The target is dihydroneopterin aldolase from Pseudomonadota.

Target sequence: MTAKNTLSIAPKNNPKIGKRSVIMTEIEVMCSIGLHDFEKQAKQRVLIDLEVALDPDNEPNSDNVDDTLDYDKIREGVIAIATDRHHDLQETLARRILDCILAMKDVVGVIVMTSKPDVYPDCRSVSYRISAGDI

Starting binder sequence: GYLEKLKKKLIKRKQELSEKEYDVSQIIRKLEKQLRAAGGKSEVLKKKLKIYRKKKAGIVKKIKAVYQQLKKVERLMQ

In silico complex, binder last:
Amino acid sequence: MTAKNTLSIAPKNNPKIGKRSVIMTEIEVMCSIGLHDFEKQAKQRVLIDLEVALDPDNEPNSDNVDDTLDYDKIREGVIAIATDRHHDLQETLARRILDCILAMKDVVGVIVMTSKPDVYPDCRSVSYRISAGDI
Amino acid sequence: GYLEKLKKKLIKRKQELSEKEYDVSQIIRKLEKQLRAAGGKSEVLKKKLKIYRKKKAGIVKKIKAVYQQLKKVERLMQ
């Protein structure tokens, strides 16, 4: 709004932002994960995909890194959770990641997917996907 | 016994394959960055990527096979 005259109406082609998100694809982490004893003795790669929904009303006010979600902190949090202990189930790992990200400021929703790509010869991976919030 | 010794060998083999997979994946990531910098248009880089992606697929296939062998060995030990 630049003036108090009749121009208080927004331009016709100014879009209403419906959804905005940050997507991180195939974060690769060496994890202690799985029910088998050999999985408890050696790590395997896990791929982690995230979609993090942000409040549509909180777009950055300026072209400044301080006005945006710090995806370095998301990455660091994901890696810390994935490596801090053994997980028997992908569900437990995915839920811990979900809870961590959903607690971050300005996050309104999250999709998390974990993938074990090194298990079966006849499929690309075994994946678990969970979501919460407005996404 | 025989099964415990075999299990240890398979765990070590899987770790060695995982190291090879990691090395090849790093090469692929470097080539992908170079291809993006070339606007996605370099046929030389596309050819190199195809070769390394096939190599990675072969290593992953071996890792998957060792995973299944470990499952079988553990079942036989019970």

Every structure and outcome here is a computed prediction, untested by experiment.

## Gln68His+Leu70Ile

Problem: In the binder's second helix, Gln68 hydrogen-bonds to the backbone of target Val119 and rests against Pro121, while binder Leu70 meets target Phe38. Is Gln68His+Leu70Ile a favourable change?

Solution: No, it is predicted to be highly unfavourable. The variant cannot be placed reliably on the target, so its contacts are unknown, and neither mutation can be blamed alone.

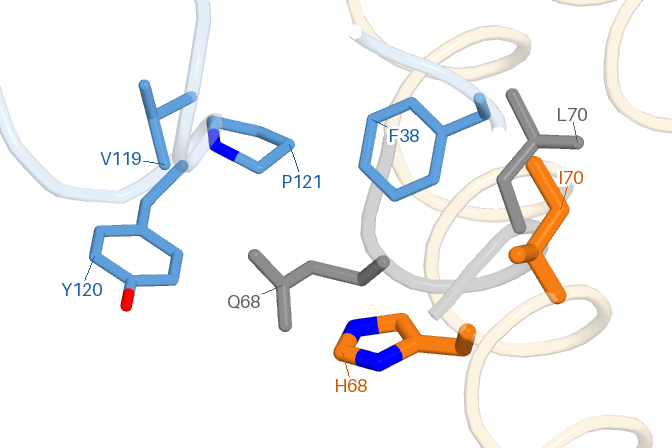
Gln68His+Leu70Ile is shown with old side chains in gray, new ones in orange, and target Phe38, Val119, Tyr120 and Pro121 in blue. Here and below, any dashes link polar atoms that lie close in one sampled model; the text counts only contacts that most of the models share.

## Tyr67Phe+Glu74Arg

Problem: Binder Tyr67 lies against target Phe38 and Val119 and hydrogen-bonds to Glu39. Binder Glu74 hydrogen-bonds to the backbone of target Asp37 and Phe38. Does Tyr67Phe+Glu74Arg improve on the starting design?

Solution: No, it is a large predicted step backward, again without a trustworthy placement. Both mutations remove hydrogen-bonding oxygens, which may have helped anchor the second helix.

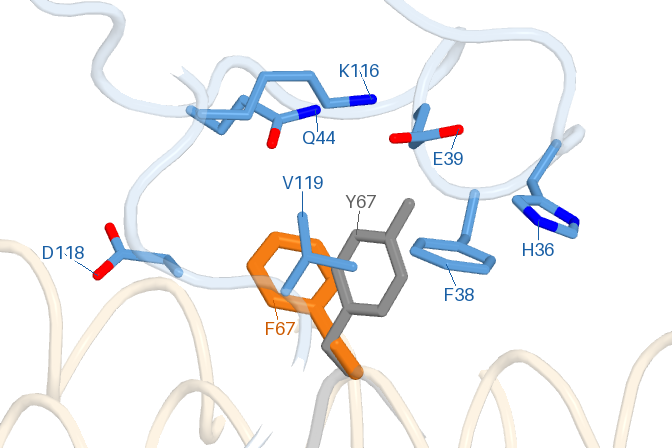
Tyr67Phe is overlaid on the earlier design's pose, near target Phe38, Glu39 and Val119.

## Glu74Ser

Problem: Binder Glu74 makes its backbone bonds close to the like charge of target Asp37. Is Glu74Ser a gain-of-binding variant?

Solution: No, it loses predicted binding. Ser74 only grazes target Phe38 and seems too short to reach the backbone. Those hydrogen bonds probably outweigh the charge repulsion.

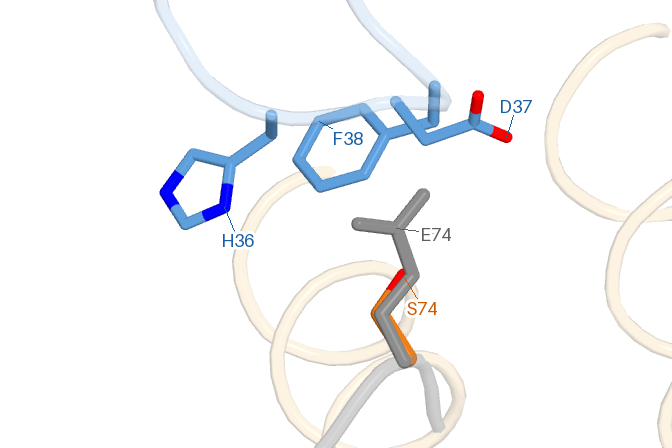
Glu74Ser appears beside target His36, Asp37 and Phe38.

## Lys71Thr

Problem: Lys71, in the binder's second helix, leans on target His36 and Phe38. Is Lys71Thr expected to bind better or worse?

Solution: Neither; the prediction is about the same. Threonine keeps both contacts, suggesting that lysine's length and charge are dispensable. The starting sequence remains the working design.

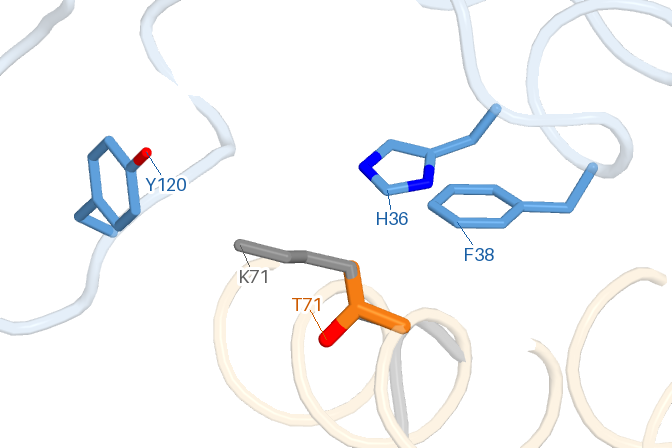
Lys71Thr is drawn with target His36, Phe38 and Tyr120.

## Lys14Phe

Problem: In the binder's first helix, Lys14 only brushes target Lys43 and Gln44. Does predicted binding go down after Lys14Phe?

Solution: No, it is predicted to rise, and Lys14Phe joins the working design. Phe14 settles against target Phe38, Ala42 and Gln44, probably burying surface that the flexible, charged lysine leaves open. Farther along, binder Tyr22 gains contact with target Glu28 and Met30.

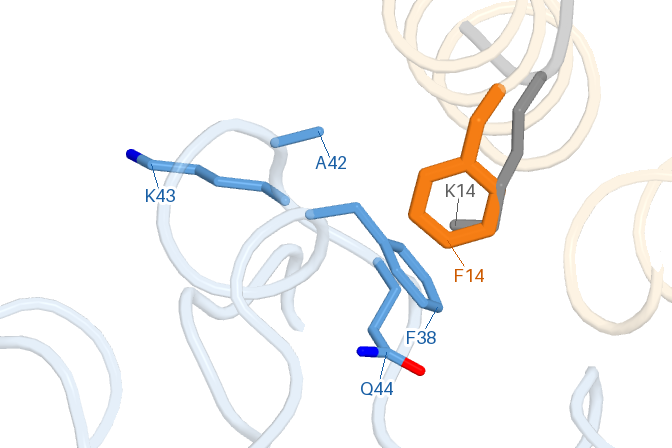
Lys14Phe is shown with target Phe38, Ala42, Lys43 and Gln44.

## Leu70Met

Problem: Binder Leu70 sits against the ring of target Phe38. Is Leu70Met a favourable change?

Solution: No, it is modelled as unfavourable, and leucine stays. Met70 still meets target Phe38, though binder Phe14 loses that contact and binder Glu74 shifts toward target His36. Leucine's branched shape may fit better, but the contacts do not establish a cause.

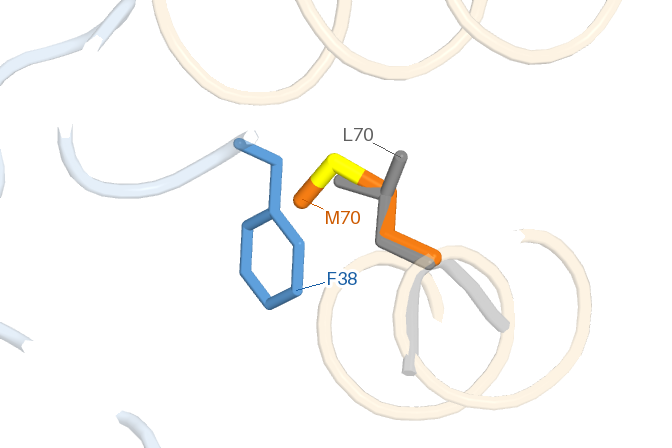
Leu70Met appears next to target Phe38.

## Glu21Ala+Tyr22Phe

Problem: In the first helix, binder Glu21 forms a salt bridge with target Arg45 but lies near the target's negative Asp118. Binder Tyr22 contacts target Glu28 and Met30. Does Glu21Ala+Tyr22Phe improve on the working design?

Solution: Yes, it is a predicted improvement, and both mutations are carried forward. Ala21 still touches target Arg45, while Phe22 spreads across target Glu28, Val29, Met30 and Arg45. Broader packing and less repulsion plausibly repay the lost salt bridge, although this variant cannot divide the credit.

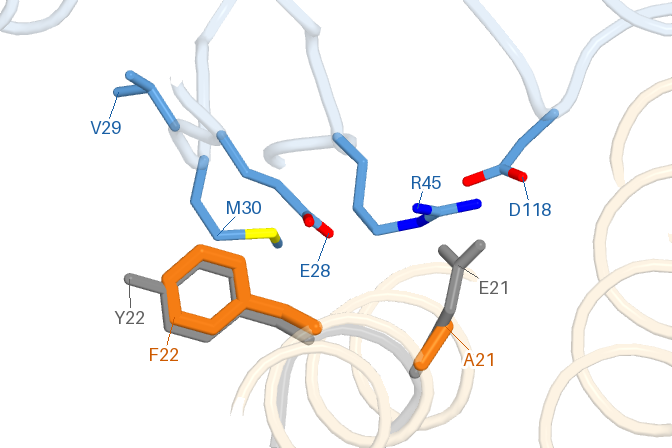
Glu21Ala+Tyr22Phe is drawn with target Glu28, Val29, Met30, Arg45 and Asp118.

## Gln26Lys

Problem: Binder Gln26, in the first helix, skims target Glu28. Should Gln26Lys count as a gain-of-binding variant?

Solution: No, its computed effect is neutral, and it is not kept. Lys26 finds no lasting target contact, so a nearby opposite charge is apparently not enough.

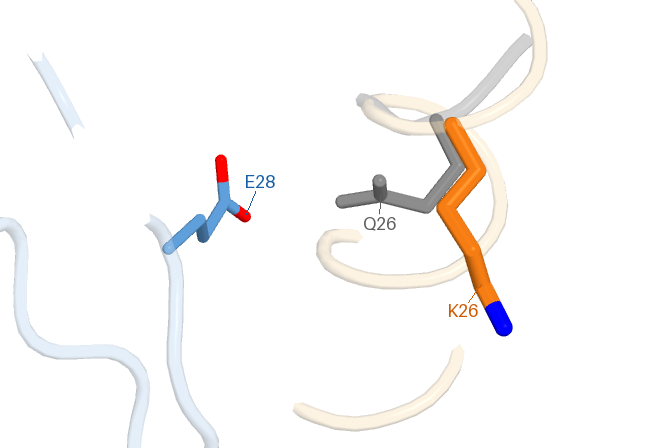
Gln26Lys is shown near target Glu28.

## Lys7Met

Problem: Early in the first helix, binder Lys7 forms a salt bridge with target Asp37. Does predicted binding fall after Lys7Met?

Solution: No, the prediction stays level, and Lys7 remains. Met7 only grazes target Phe38, suggesting that the lost bridge contributes little. Binder Phe14 and Glu74 shift as they do with Leu70Met, so those shifts alone are unlikely to explain that earlier loss.

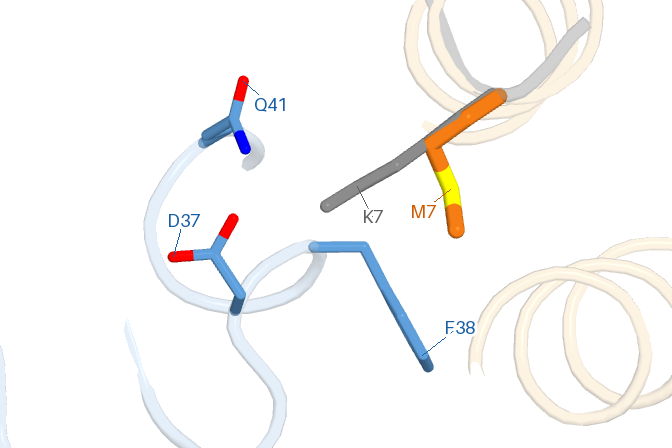
Lys7Met appears with target Asp37, Phe38 and Gln41.

## Ala21Glu

Problem: Binder Ala21 rests against target Arg45. Is Ala21Glu, which restores the original residue while keeping binder Phe22, a favourable change?

Solution: No, the prediction is unfavourable, and alanine stays. The salt bridge to target Arg45 returns, but so does the closeness to target Asp118, and binder Phe22 loses its contact with Arg45. This isolates a benefit of Ala21, which probably avoids repulsion and leaves room for the neighbouring ring.

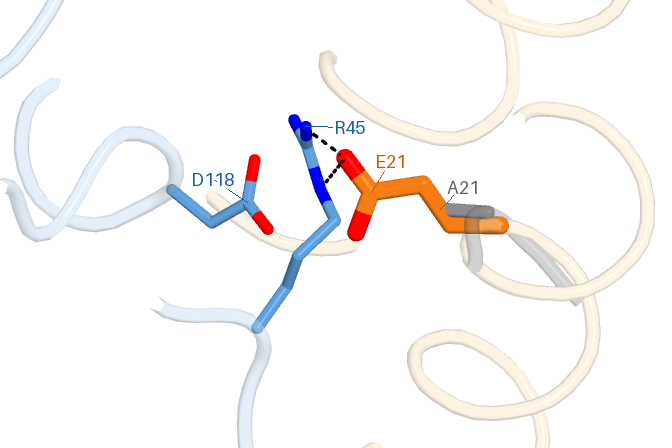
Ala21Glu is drawn with target Arg45 and Asp118.

## Gln26Asn

Problem: Binder Gln26 has only a glancing contact with target Glu28. Is Gln26Asn an improvement on the working design?

Solution: No, it is predicted to be roughly equal and is set aside. The shorter amide has no stable partner, and binder Arg29 loses its bond to the backbone of target Glu26 at no apparent cost. Position 26 seems peripheral.

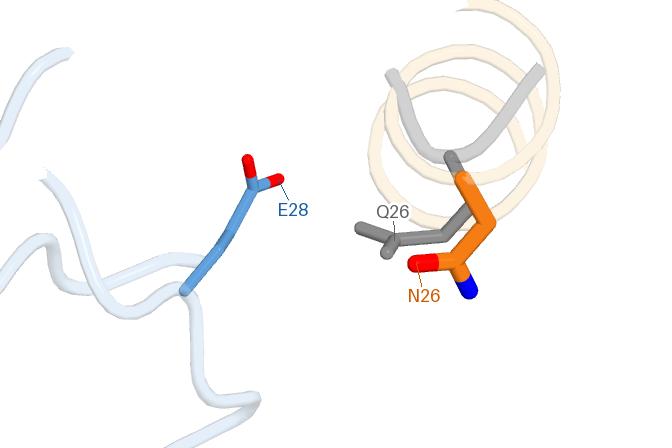
Gln26Asn appears near target Glu28.

## Phe14Tyr

Problem: Binder Phe14 nestles against target Phe38, Ala42 and Gln44. Is Phe14Tyr a gain-of-binding variant?

Solution: No, modelled binding is about unchanged, and Phe14 stays. Tyr14 loses target Gln44 but keeps Phe38 and Ala42, suggesting that the shared aromatic ring does the work and the hydroxyl adds little.

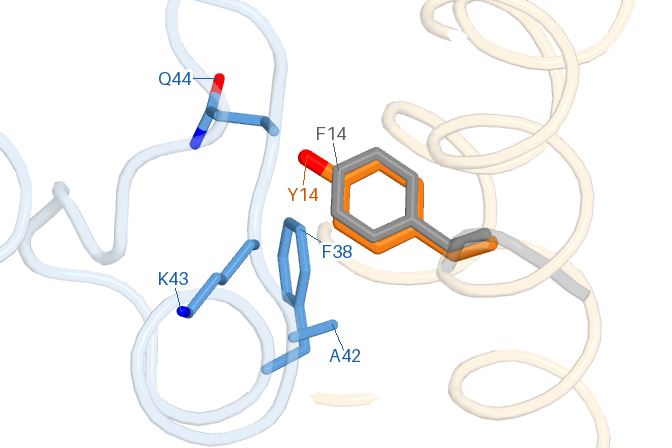
Phe14Tyr is shown with target Phe38, Ala42, Lys43 and Gln44.

## Phe22Arg+Tyr67Lys

Problem: Binder Phe22 covers target Glu28, Val29, Met30 and Arg45, while binder Tyr67 meets target Phe38, Glu39 and Val119. Is Phe22Arg+Tyr67Lys expected to bind better or worse?

Solution: Far worse; predicted binding drops sharply. Arg22 retains only target Met30 and Arg45. Lys67 forms a salt bridge with target Glu39, but loses Val119 and approaches the target's positive Lys116. Trading rings for positive chains near positive target residues probably costs packing and adds repulsion, though each mutation's share is unknown.

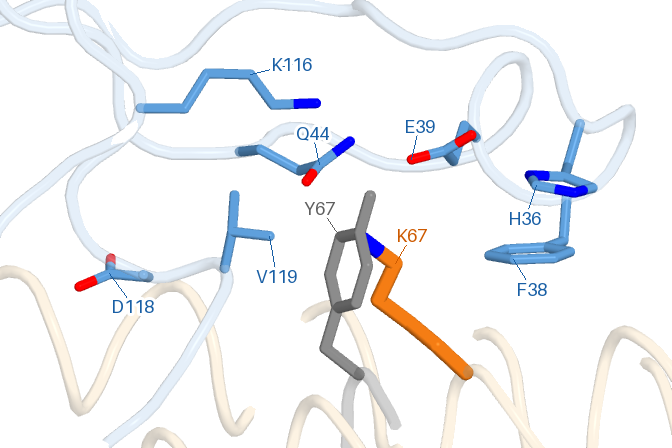
Tyr67Lys is drawn among target Phe38, Glu39, Lys116 and Val119.

## Ile11Lys+Phe14Asn

Problem: Binder Ile11 contacts target Phe38 and Gln41. One turn along, binder Phe14 contacts target Phe38, Ala42 and Gln44. Does predicted binding go down after Ile11Lys+Phe14Asn?

Solution: Yes, it is predicted to fall steeply. Lys11 still reaches target Phe38 and hydrogen-bonds to Gln41, but Asn14 hardly meets the target. Together, the polar replacements probably strip away hydrophobic cover around target Phe38.

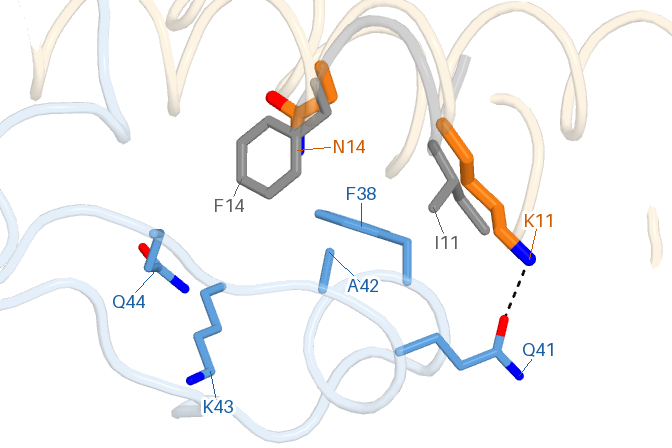
Ile11Lys+Phe14Asn appears with target Phe38, Gln41, Ala42 and Gln44.

## Gln26Ala+Ile63Lys

Problem: Binder Gln26 brushes target Glu28, and Ile63, in the binder's second helix, lies against target Asp118. Is Gln26Ala+Ile63Lys a favourable change?

Solution: No, it is computed to be unfavourable, even though Lys63 forms a salt bridge with target Asp118. Ala26 makes no lasting contact. Other mutations at 26 are neutral, so suspicion falls on Lys63, perhaps because its charge must shed water, but no variant isolates it.

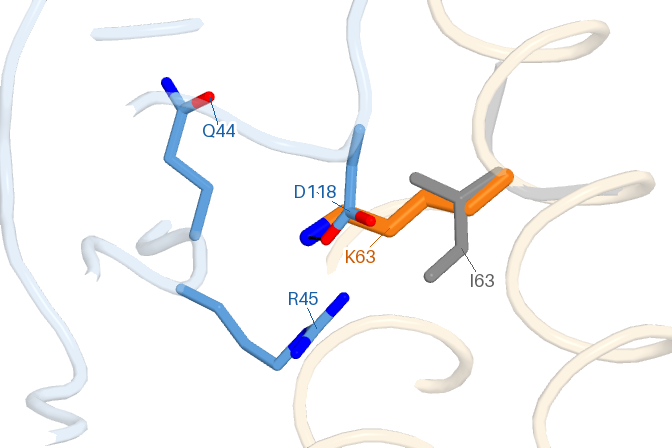
Ile63Lys is shown with target Gln44, Arg45 and Asp118.

## Glu19Ile

Problem: Binder Glu19, in the first helix, just reaches target Met30. Does Glu19Ile improve on the working design?

Solution: No, the two are roughly equal in prediction, and Glu19 stays. Ile19 touches target Met30 just as lightly, probably burying too little surface to help.

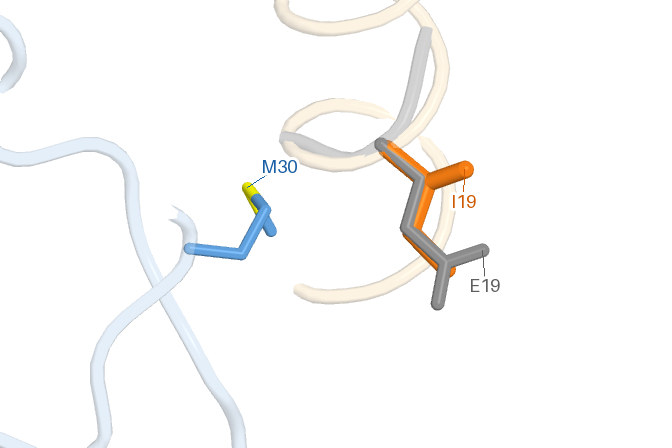
Glu19Ile is drawn beside target Met30.

## Lys56Glu+Ile63Leu

Problem: In the second helix, binder Lys56 sits near the like charge of target Arg45, and binder Ile63 contacts target Asp118. Is Lys56Glu+Ile63Leu a gain-of-binding variant?

Solution: No, the predicted effect is neutral, and neither mutation is kept. Glu56 forms a salt bridge with target Arg45, and Leu63 preserves the contact with target Asp118. The bridge may be worth little, or the two mutations may offset each other.

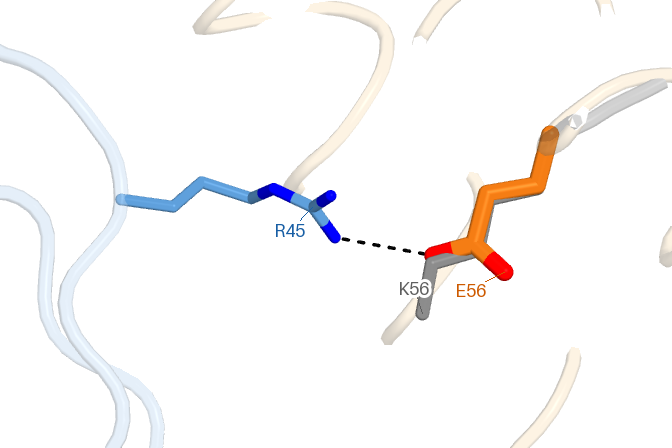
Lys56Glu appears next to target Arg45.

## The final design

The best design carries Lys14Phe+Glu21Ala+Tyr22Phe. It is predicted to be far better than the start, and its interface is modelled with confidence.

Final binder sequence: GYLEKLKKKLIKRFQELSEKAFDVSQIIRKLEKQLRAAGGKSEVLKKKLKIYRKKKAGIVKKIKAVYQQLKKVERLMQ

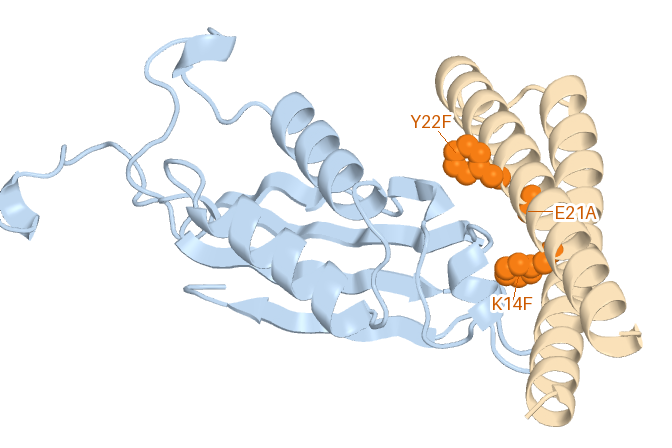
The whole complex shows the target in pale blue and the binder in pale orange, with the side chains of Lys14Phe+Glu21Ala+Tyr22Phe as orange spheres.

The predictions favour hydrophobic cover around target Phe38, supplied by binder Ile11, Tyr67, Leu70 and an aromatic ring at 14, either phenylalanine or tyrosine. At a second patch, around target Met30 and Arg45, they favour binder Phe22 beside a small, uncharged Ala21.

Among polar contacts, the clearest support is for binder Glu74 bonding to the target backbone. Binder Lys64 and Gln68 also bond to backbone, along the target loop from Val119 to Cys123, though neither is tested alone. Binder positions 7, 19, 26 and 71 tolerate the single mutations tried, and 63 appears suited to isoleucine or leucine.

The predictions argue against methionine at binder position 70, serine at 74, glutamate at 21, and replacing the interface rings with charged or small polar side chains. No variant whose mutated residue gains a salt bridge comes out ahead, so they favour keeping close packing and backbone hydrogen bonds over adding charge pairs.